The target is a bacterial bacteriocin resistance YdeI/OmpD-like protein: METNTSIPEDLQKLFDQKETAYKNFQSFSASSKRIILEWILKAKKTETREKRIVHTVELAERNIKANH

The starting binder is a nanobody (VHH): EVQLVESGGGLVQPGGSLRLSCAASGFTFTFYFMSWVRQAPGKGLEWIGRISVFDNTKYNPSLKSLVTISRDNSKNTLYLQMNSLRAEDTATYYCARDDAAKVDEDDDLEALGYWGQGTTVTVSS

In silico complex, binder last:
Amino acid sequence: METNTSIPEDLQKLFDQKETAYKNFQSFSASSKRIILEWILKAKKTETREKRIVHTVELAERNIKANH
Amino acid sequence: EVQLVESGGGLVQPGGSLRLSCAASGFTFTFYFMSWVRQAPGKGLEWIGRISVFDNTKYNPSLKSLVTISRDNSKNTLYLQMNSLRAEDTATYYCARDDAAKVDEDDDLEALGYWGQGTTVTVSS
């Protein structure tokens, strides 16, 4: 079974507003996307998760991998 | 250019209510935590509360019973509802954009990078 790399619903809501960020994120390697998605998942507080999601999208807009 | 413009201040009687607005422009409003801060004459800044990108709110415990923060993302507008106002609530009220999205700061949310000019609320009999 393939490793789960699906974009969580809250992250997808922000990518829906930023199509360039979405395209860039989807162009990252599977391992880079997994690193980012696991970093978001590891947030213990709701506010931390939200900040990591926003950071991911803002960097992806500039074709930059968050948490790298 | 990032701009935050507060409005809705004025003179209000004790026990009254007031809703302040903050019109935001020059940035993607829906991507930022937003805060309200106030400063009473001759006193330091007092953080009122914040609202997250998914509408979760957190308040200064001493003000929690008096205030409600909301946002309307379709209008790029932040709101502060204040009820049961007292003379001690006389202050200049500022909205501020929380720049913590640039930095992963789990427990430090005082990094408010952009502020409006403020709107003055006077509570007087």

The site is mostly helical. One part runs from target D10 to K18 and includes L14. The other surrounds V54 with the charged or polar E47, E50, K51, R52, H55 and E58. Numbering is sequential along each chain and follows no antibody scheme. All structures and effects on binding here come from a prediction model, and none was measured in a lab.

Round 1 combines R50D in CDR2 with E105D in CDR3. Binder R50 forms a salt bridge with target E47, while E105 only grazes target K51. With these edits, the binder is predicted to hold the target less firmly, and it cannot be placed reliably. An acid facing E47 may be repelled, but the two edits are not tested separately.

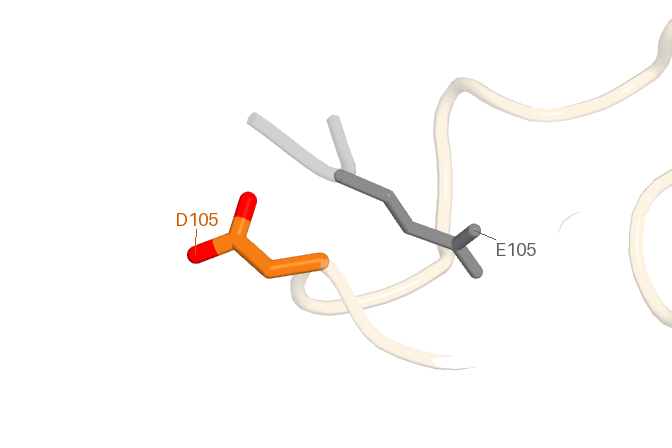
E105D overlaid on the earlier pose, with the old side chain gray and the new one orange; target residues, blue in other close-ups, are too distant to appear. Throughout, dashed lines are the polar contacts of just the one model drawn; the description keeps to bonds found in a majority of the models.

Round 2 makes D106S on the starting design, at a CDR3 aspartate that brushes target K45. Should it be adopted, the target is expected to be held more tightly, so this becomes the current lead. The serine has no stable contact, and binder D104 loses its salt bridge to target R52. The contacts don't explain the gain.

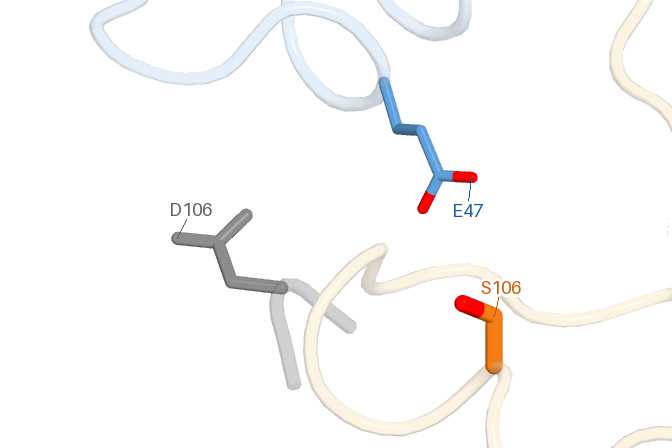
D106S near target E47, with the old binder overlaid on the new pose.

Round 3 tries V103I in CDR3, where the valine rests against target E47, T48 and K51. After this edit, the modelled complex is about as stable as before. Isoleucine makes no lasting contact, which suggests that this packing contributes little in the present pose. The current lead keeps valine.

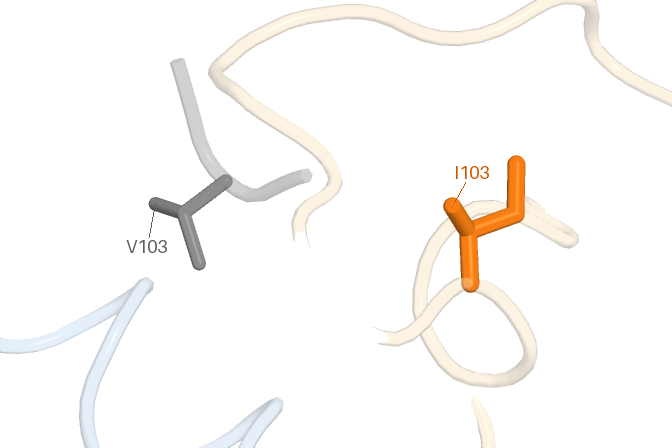
V103I, with the old binder overlaid on the new pose and no target residue in range.

Round 4 pairs T28E and F31I in CDR1. Binder T28 just reaches target K18, and F31 lies across target L14, K18, V54, V57 and E58. With both edits, the predicted hold is far weaker. No dependable pose emerges to show which is responsible, and both are dropped.

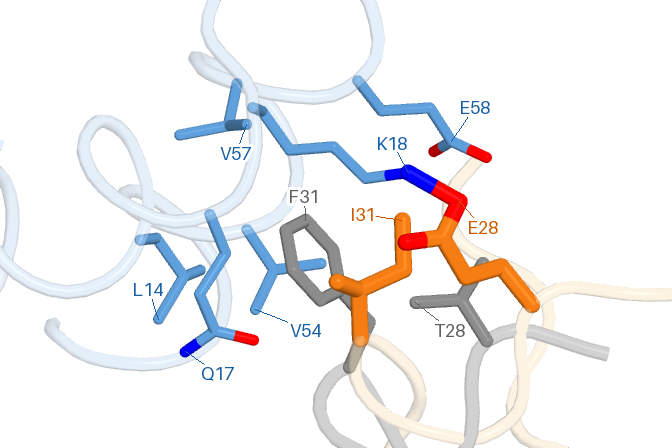
T28E and F31I with target L14, Q17, K18, V54, V57 and E58.

Round 5 replaces that same broadly contacting ring through F31V alone. Should this edit be adopted, the target is predicted to be held far more tightly, and it joins D106S in the current lead. V31 sits against target L14, Q17 and K18, and the pose shifts. Binder T28, Y32 and F33 gain packing against target K18, E58 and V54 respectively. Binder V53 and F54 give up backbone hydrogen bonds to target E50, and V53 stops packing there too. The smaller side chain probably lets CDR1 as a whole settle closer to the helices.

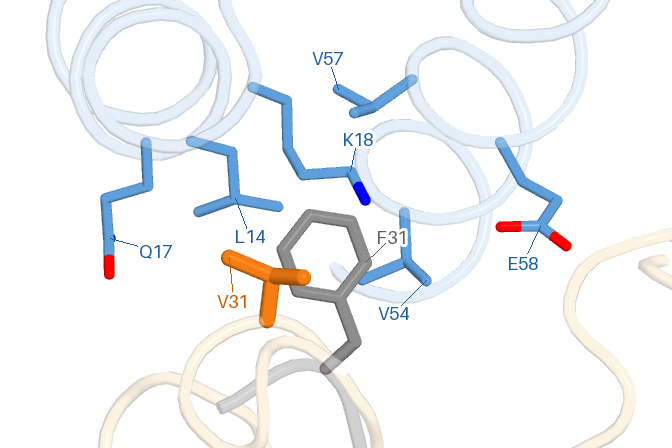
F31V with target L14, Q17, K18, V54, V57 and E58.

Round 6 is F33K, at a CDR1 ring that contacts target E47, E50, K51 and V54. Owing to this edit, the computed complex weakens sharply, and its geometry becomes uncertain. Lysine might seem suited to two glutamates, but the ring probably covers the nonpolar stems of these side chains, and a positive charge would also have K51 for a neighbour.

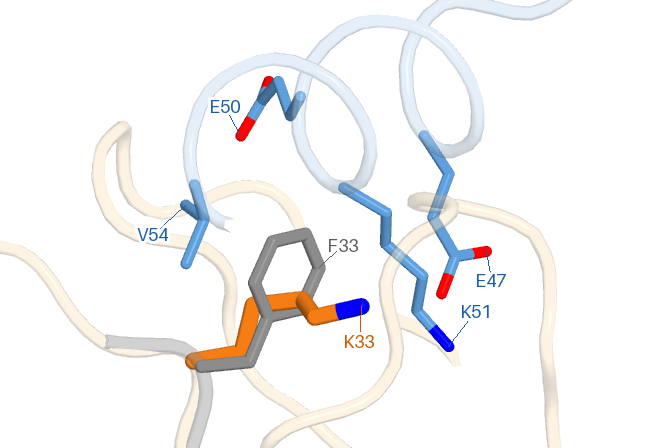
F33K overlaid on the earlier pose, beside target E47, E50, K51 and V54.

Round 7 makes A100Y in CDR3. The alanine touches target E58 and hydrogen-bonds through the backbone to target H55. With tyrosine, the binder is predicted to grip far less firmly. Y100 keeps that bond and lies against target V54, H55 and E58, so lost contacts are not the explanation. The ring may be too bulky to fit without strain.

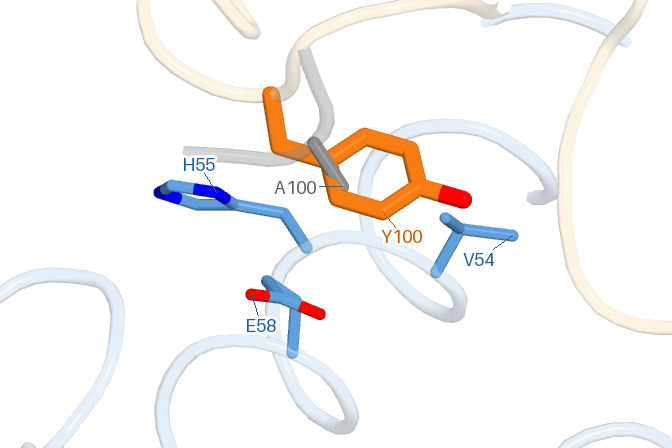
A100Y with target V54, H55 and E58.

Round 8 tries F33Y, adding a hydroxyl to the ring that covers target E47, E50, K51 and V54. Should it be adopted, a far weaker hold is expected. The model finds no convincing placement. Burying a hydroxyl without a good partner is costly, which may be the trouble here.

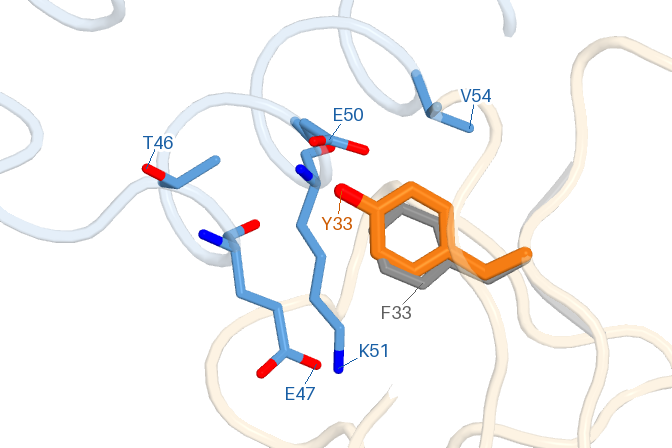
F33Y overlaid on the earlier pose, beside target T46, E47, E50, K51 and V54.

Round 9 moves to CDR2 with F54H, where the phenylalanine meets target D10, L14 and E50. Owing to the swap, the predicted complex weakens greatly and has no trustworthy pose. Histidine is smaller and more polar, so it likely covers L14 less well.

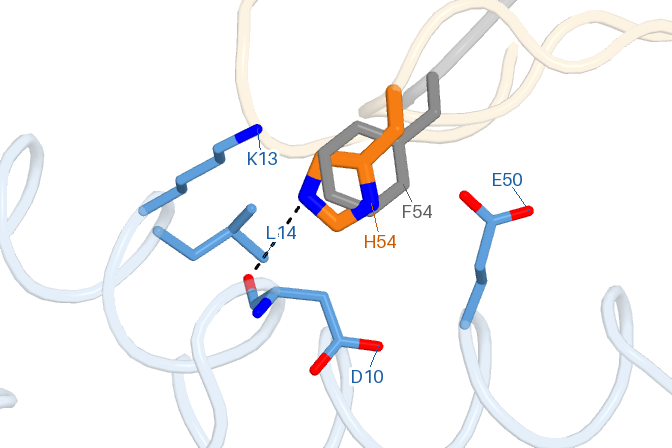
F54H with target D10, K13, L14 and E50.

Round 10 offers the same three target residues an aliphatic side chain, F54L. With leucine, the modelled hold is far less firm, and the new contacts cannot be read reliably. Taken with histidine, this suggests that the position needs a large, flat, nonpolar face.

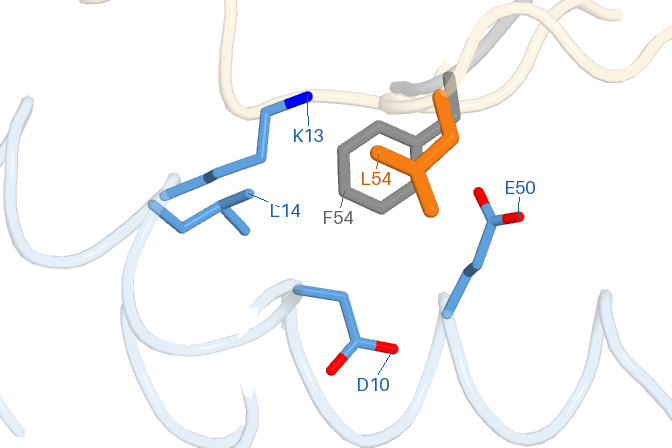
F54L with target D10, K13, L14 and E50.

Round 11 combines T28E and F33Y. Binder T28 now leans on target K18, and F33 on the patch from target E47 to V54. Should the pair be adopted, the target is predicted to be held far more weakly. The pose is unresolved. F33Y alone already causes a large loss, so this says little about T28E.

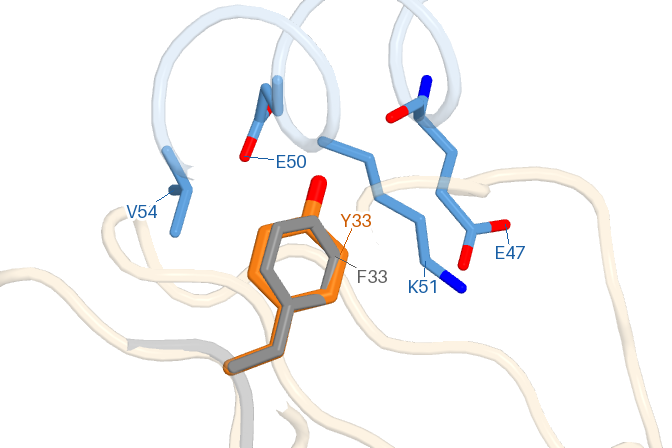
F33Y from the paired variant, overlaid on the earlier pose beside target E47, E50, K51 and V54.

Round 12 couples V53M with F54L. Binder V53 touches target V54, while binder F54 covers target D10, L14 and E50. Owing to these edits, the computed complex becomes much weaker, with no clear docking position. F54L could account for that by itself, and methionine evidently does not rescue it.

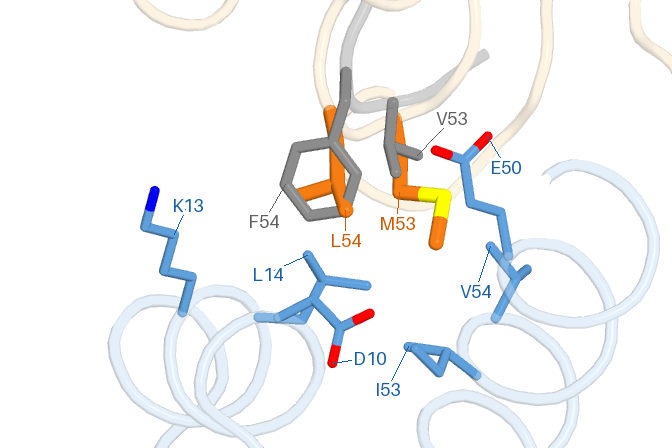
V53M and F54L with target D10, K13, L14, E50, I53 and V54.

Round 13 is A101N, at a CDR3 alanine that skims target H55, E58, L59 and R62. With asparagine, the binder is expected to hold far less firmly. N101 gains a hydrogen bond to target R62, and binder T28 gains one to target K18, but binder Y32 stops packing against target E58. The new bonds may not repay the lost packing and the cost of stripping water from an amide.

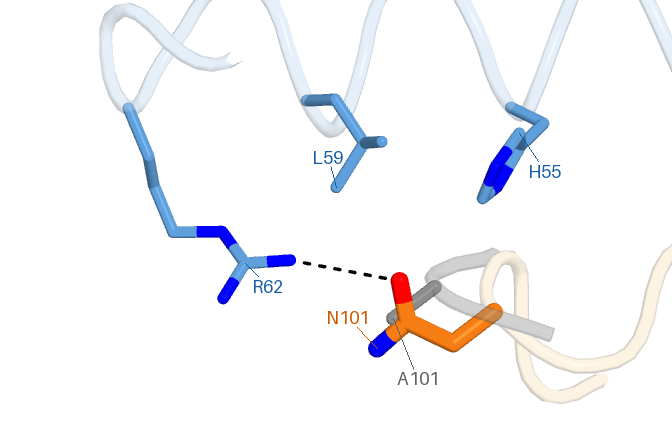
A101N with target H55, L59 and R62.

Round 14 makes V53R, replacing the valine that sits on target V54. Should it be adopted, the predicted hold is far weaker. The binder has no well-defined pose, plausibly because a long, charged side chain fits poorly at a small hydrophobic contact.

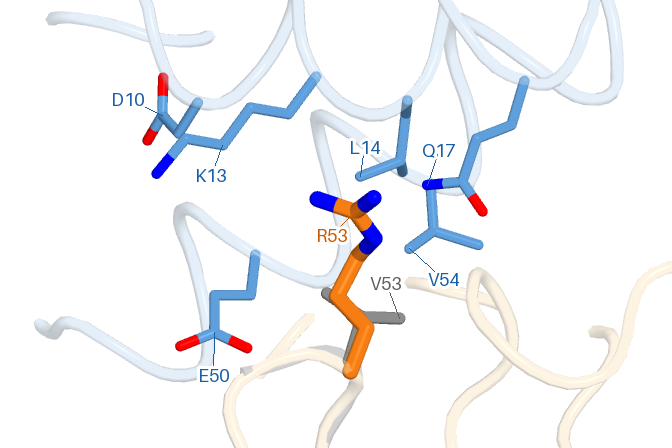
V53R overlaid on the earlier pose, beside target D10, K13, L14, Q17, E50 and V54.

Round 15 tries V53N at that same contact with target V54. Owing to this edit, the modelled complex weakens severely, and placement is again doubtful. Asparagine is close to valine in size, so polarity is the likelier problem that it shares with arginine.

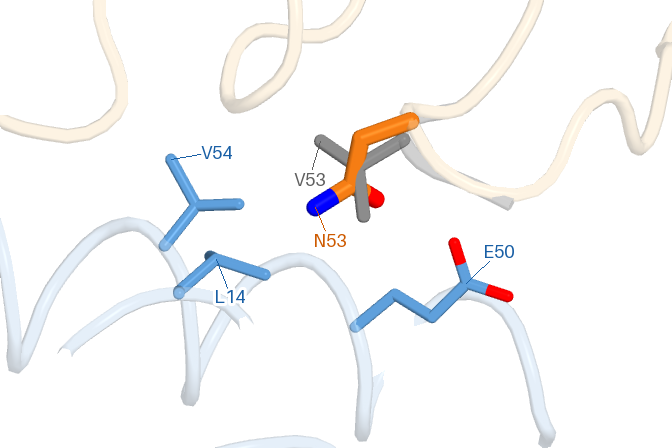
V53N overlaid on the earlier pose, beside target L14, E50 and V54.

Round 16 pairs R50N with D98E. Binder R50 forms a salt bridge with target E47 but also sits near the positive target K51, which D98 in CDR3 hardly reaches. With both edits, the binder is predicted to hold more firmly, and they join F31V and D106S in the current lead. E98 now forms a salt bridge with K51, while N50 only brushes E47 and K51. Binder K58 comes to rest on target E47, although binder D108 brings a like charge near it. Glutamate's extra reach and relief of the repulsion from arginine may both help, but neither edit is isolated.

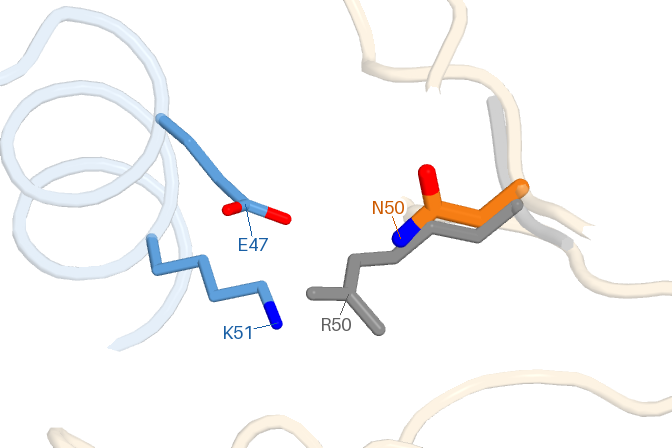
R50N with target E47 and K51.

Round 17 combines V31F and A100P. Binder V31 contacts target L14, Q17 and K18, and A100 contacts target H55 and E58. Should these be adopted, the target is expected to be held far more weakly. P100 keeps alanine's contacts, and F31 reaches target L14, K18, V54 and V57. Binder N50, F54 and V103 pick up contacts, but binder Y32 and F33 lose the packing they gained in round 5. That points to the returning ring, though proline may contribute.

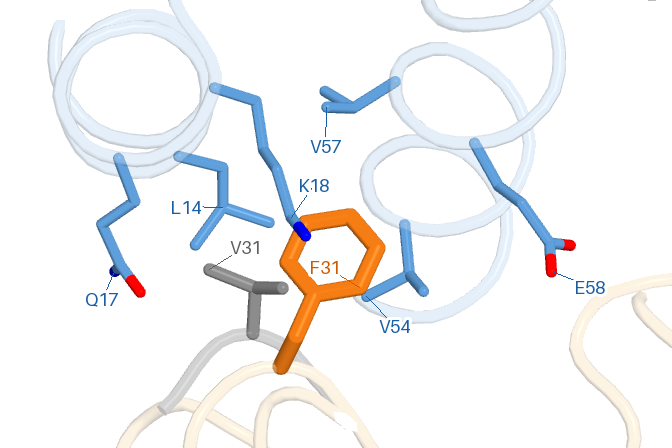
V31F with target L14, Q17, K18, V54, V57 and E58.

Round 18 makes F33E and V103M. Binder F33 still covers target E47, E50, K51 and V54, while V103 now lies against target W39, R52 and H55. Owing to the pair, the predicted complex weakens greatly, leaving no credible pose. A glutamate beside two target acids is a likely cause, but methionine's share is unknown.

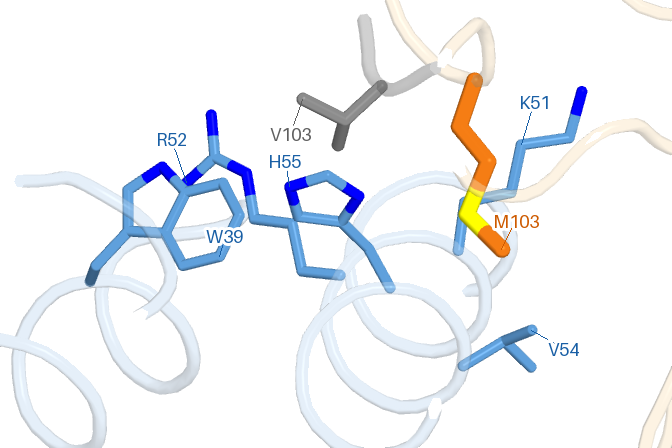
V103M overlaid on the earlier pose, beside target W39, K51, R52, V54 and H55.

Round 19 is S52R, at a CDR2 serine that hydrogen-bonds to target E50. With arginine, the computed hold is far less firm. The new side chain lies along target E47 and E50 and forms a salt bridge with the latter, and binder Y32 and V53 add packing. However, binder E98 loses its bridge to target K51, V31 leaves target Q17, and F33 leaves target V54. Making room for arginine seems to disturb more valuable contacts than it adds.

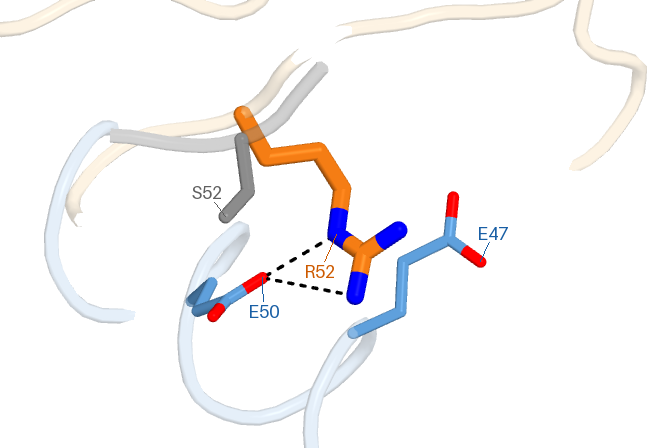
S52R with target E47 and E50.

The best design overall comes from round 16, carries F31V, R50N, D98E and D106S, and is predicted to bind far better than the start: EVQLVESGGGLVQPGGSLRLSCAASGFTFTVYFMSWVRQAPGKGLEWIGNISVFDNTKYNPSLKSLVTISRDNSKNTLYLQMNSLRAEDTATYYCAREDAAKVDESDDLEALGYWGQGTTVTVSS

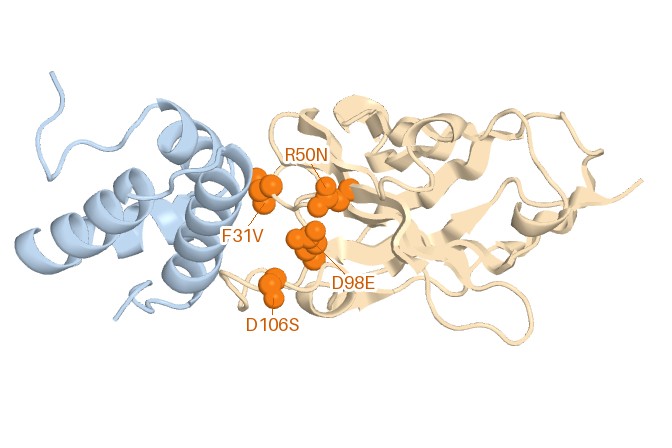
The whole final complex, with the target pale blue, the binder pale orange and the side chains that differ from the start as orange spheres.

For this target, the predictions favor a closely fitted nonpolar core from CDR1 and CDR2. That means a small V31 against target L14, Q17 and K18, phenylalanine at 33 over target E47, E50, K51 and V54, valine at 53 on target V54, and phenylalanine at 54 by target D10, L14 and E50. In CDR3, alanine is preferred to the larger residues tried at 100 and 101, and V103 meets target W39, R52 and H55.

Around that core, the favored design has hydrogen bonds from binder T30 to target Q17, Y32 to target E58, and S52 and N56 to target E50. Salt bridges link binder K58 to target E47, E98 to target K51, and D104, bridging again in the final model, to target R52. N50 is favored together with E98, and serine is preferred to aspartate at 106 for no visible reason.

The predictions argue against polar or charged replacements at binder 33, 53 and 54, against leucine at 54, and against extra bulk at 31, 52, 100 and 101. They also warn against judging an edit by its own new hydrogen bond or salt bridge, so check what the rest of the interface gives up to make it.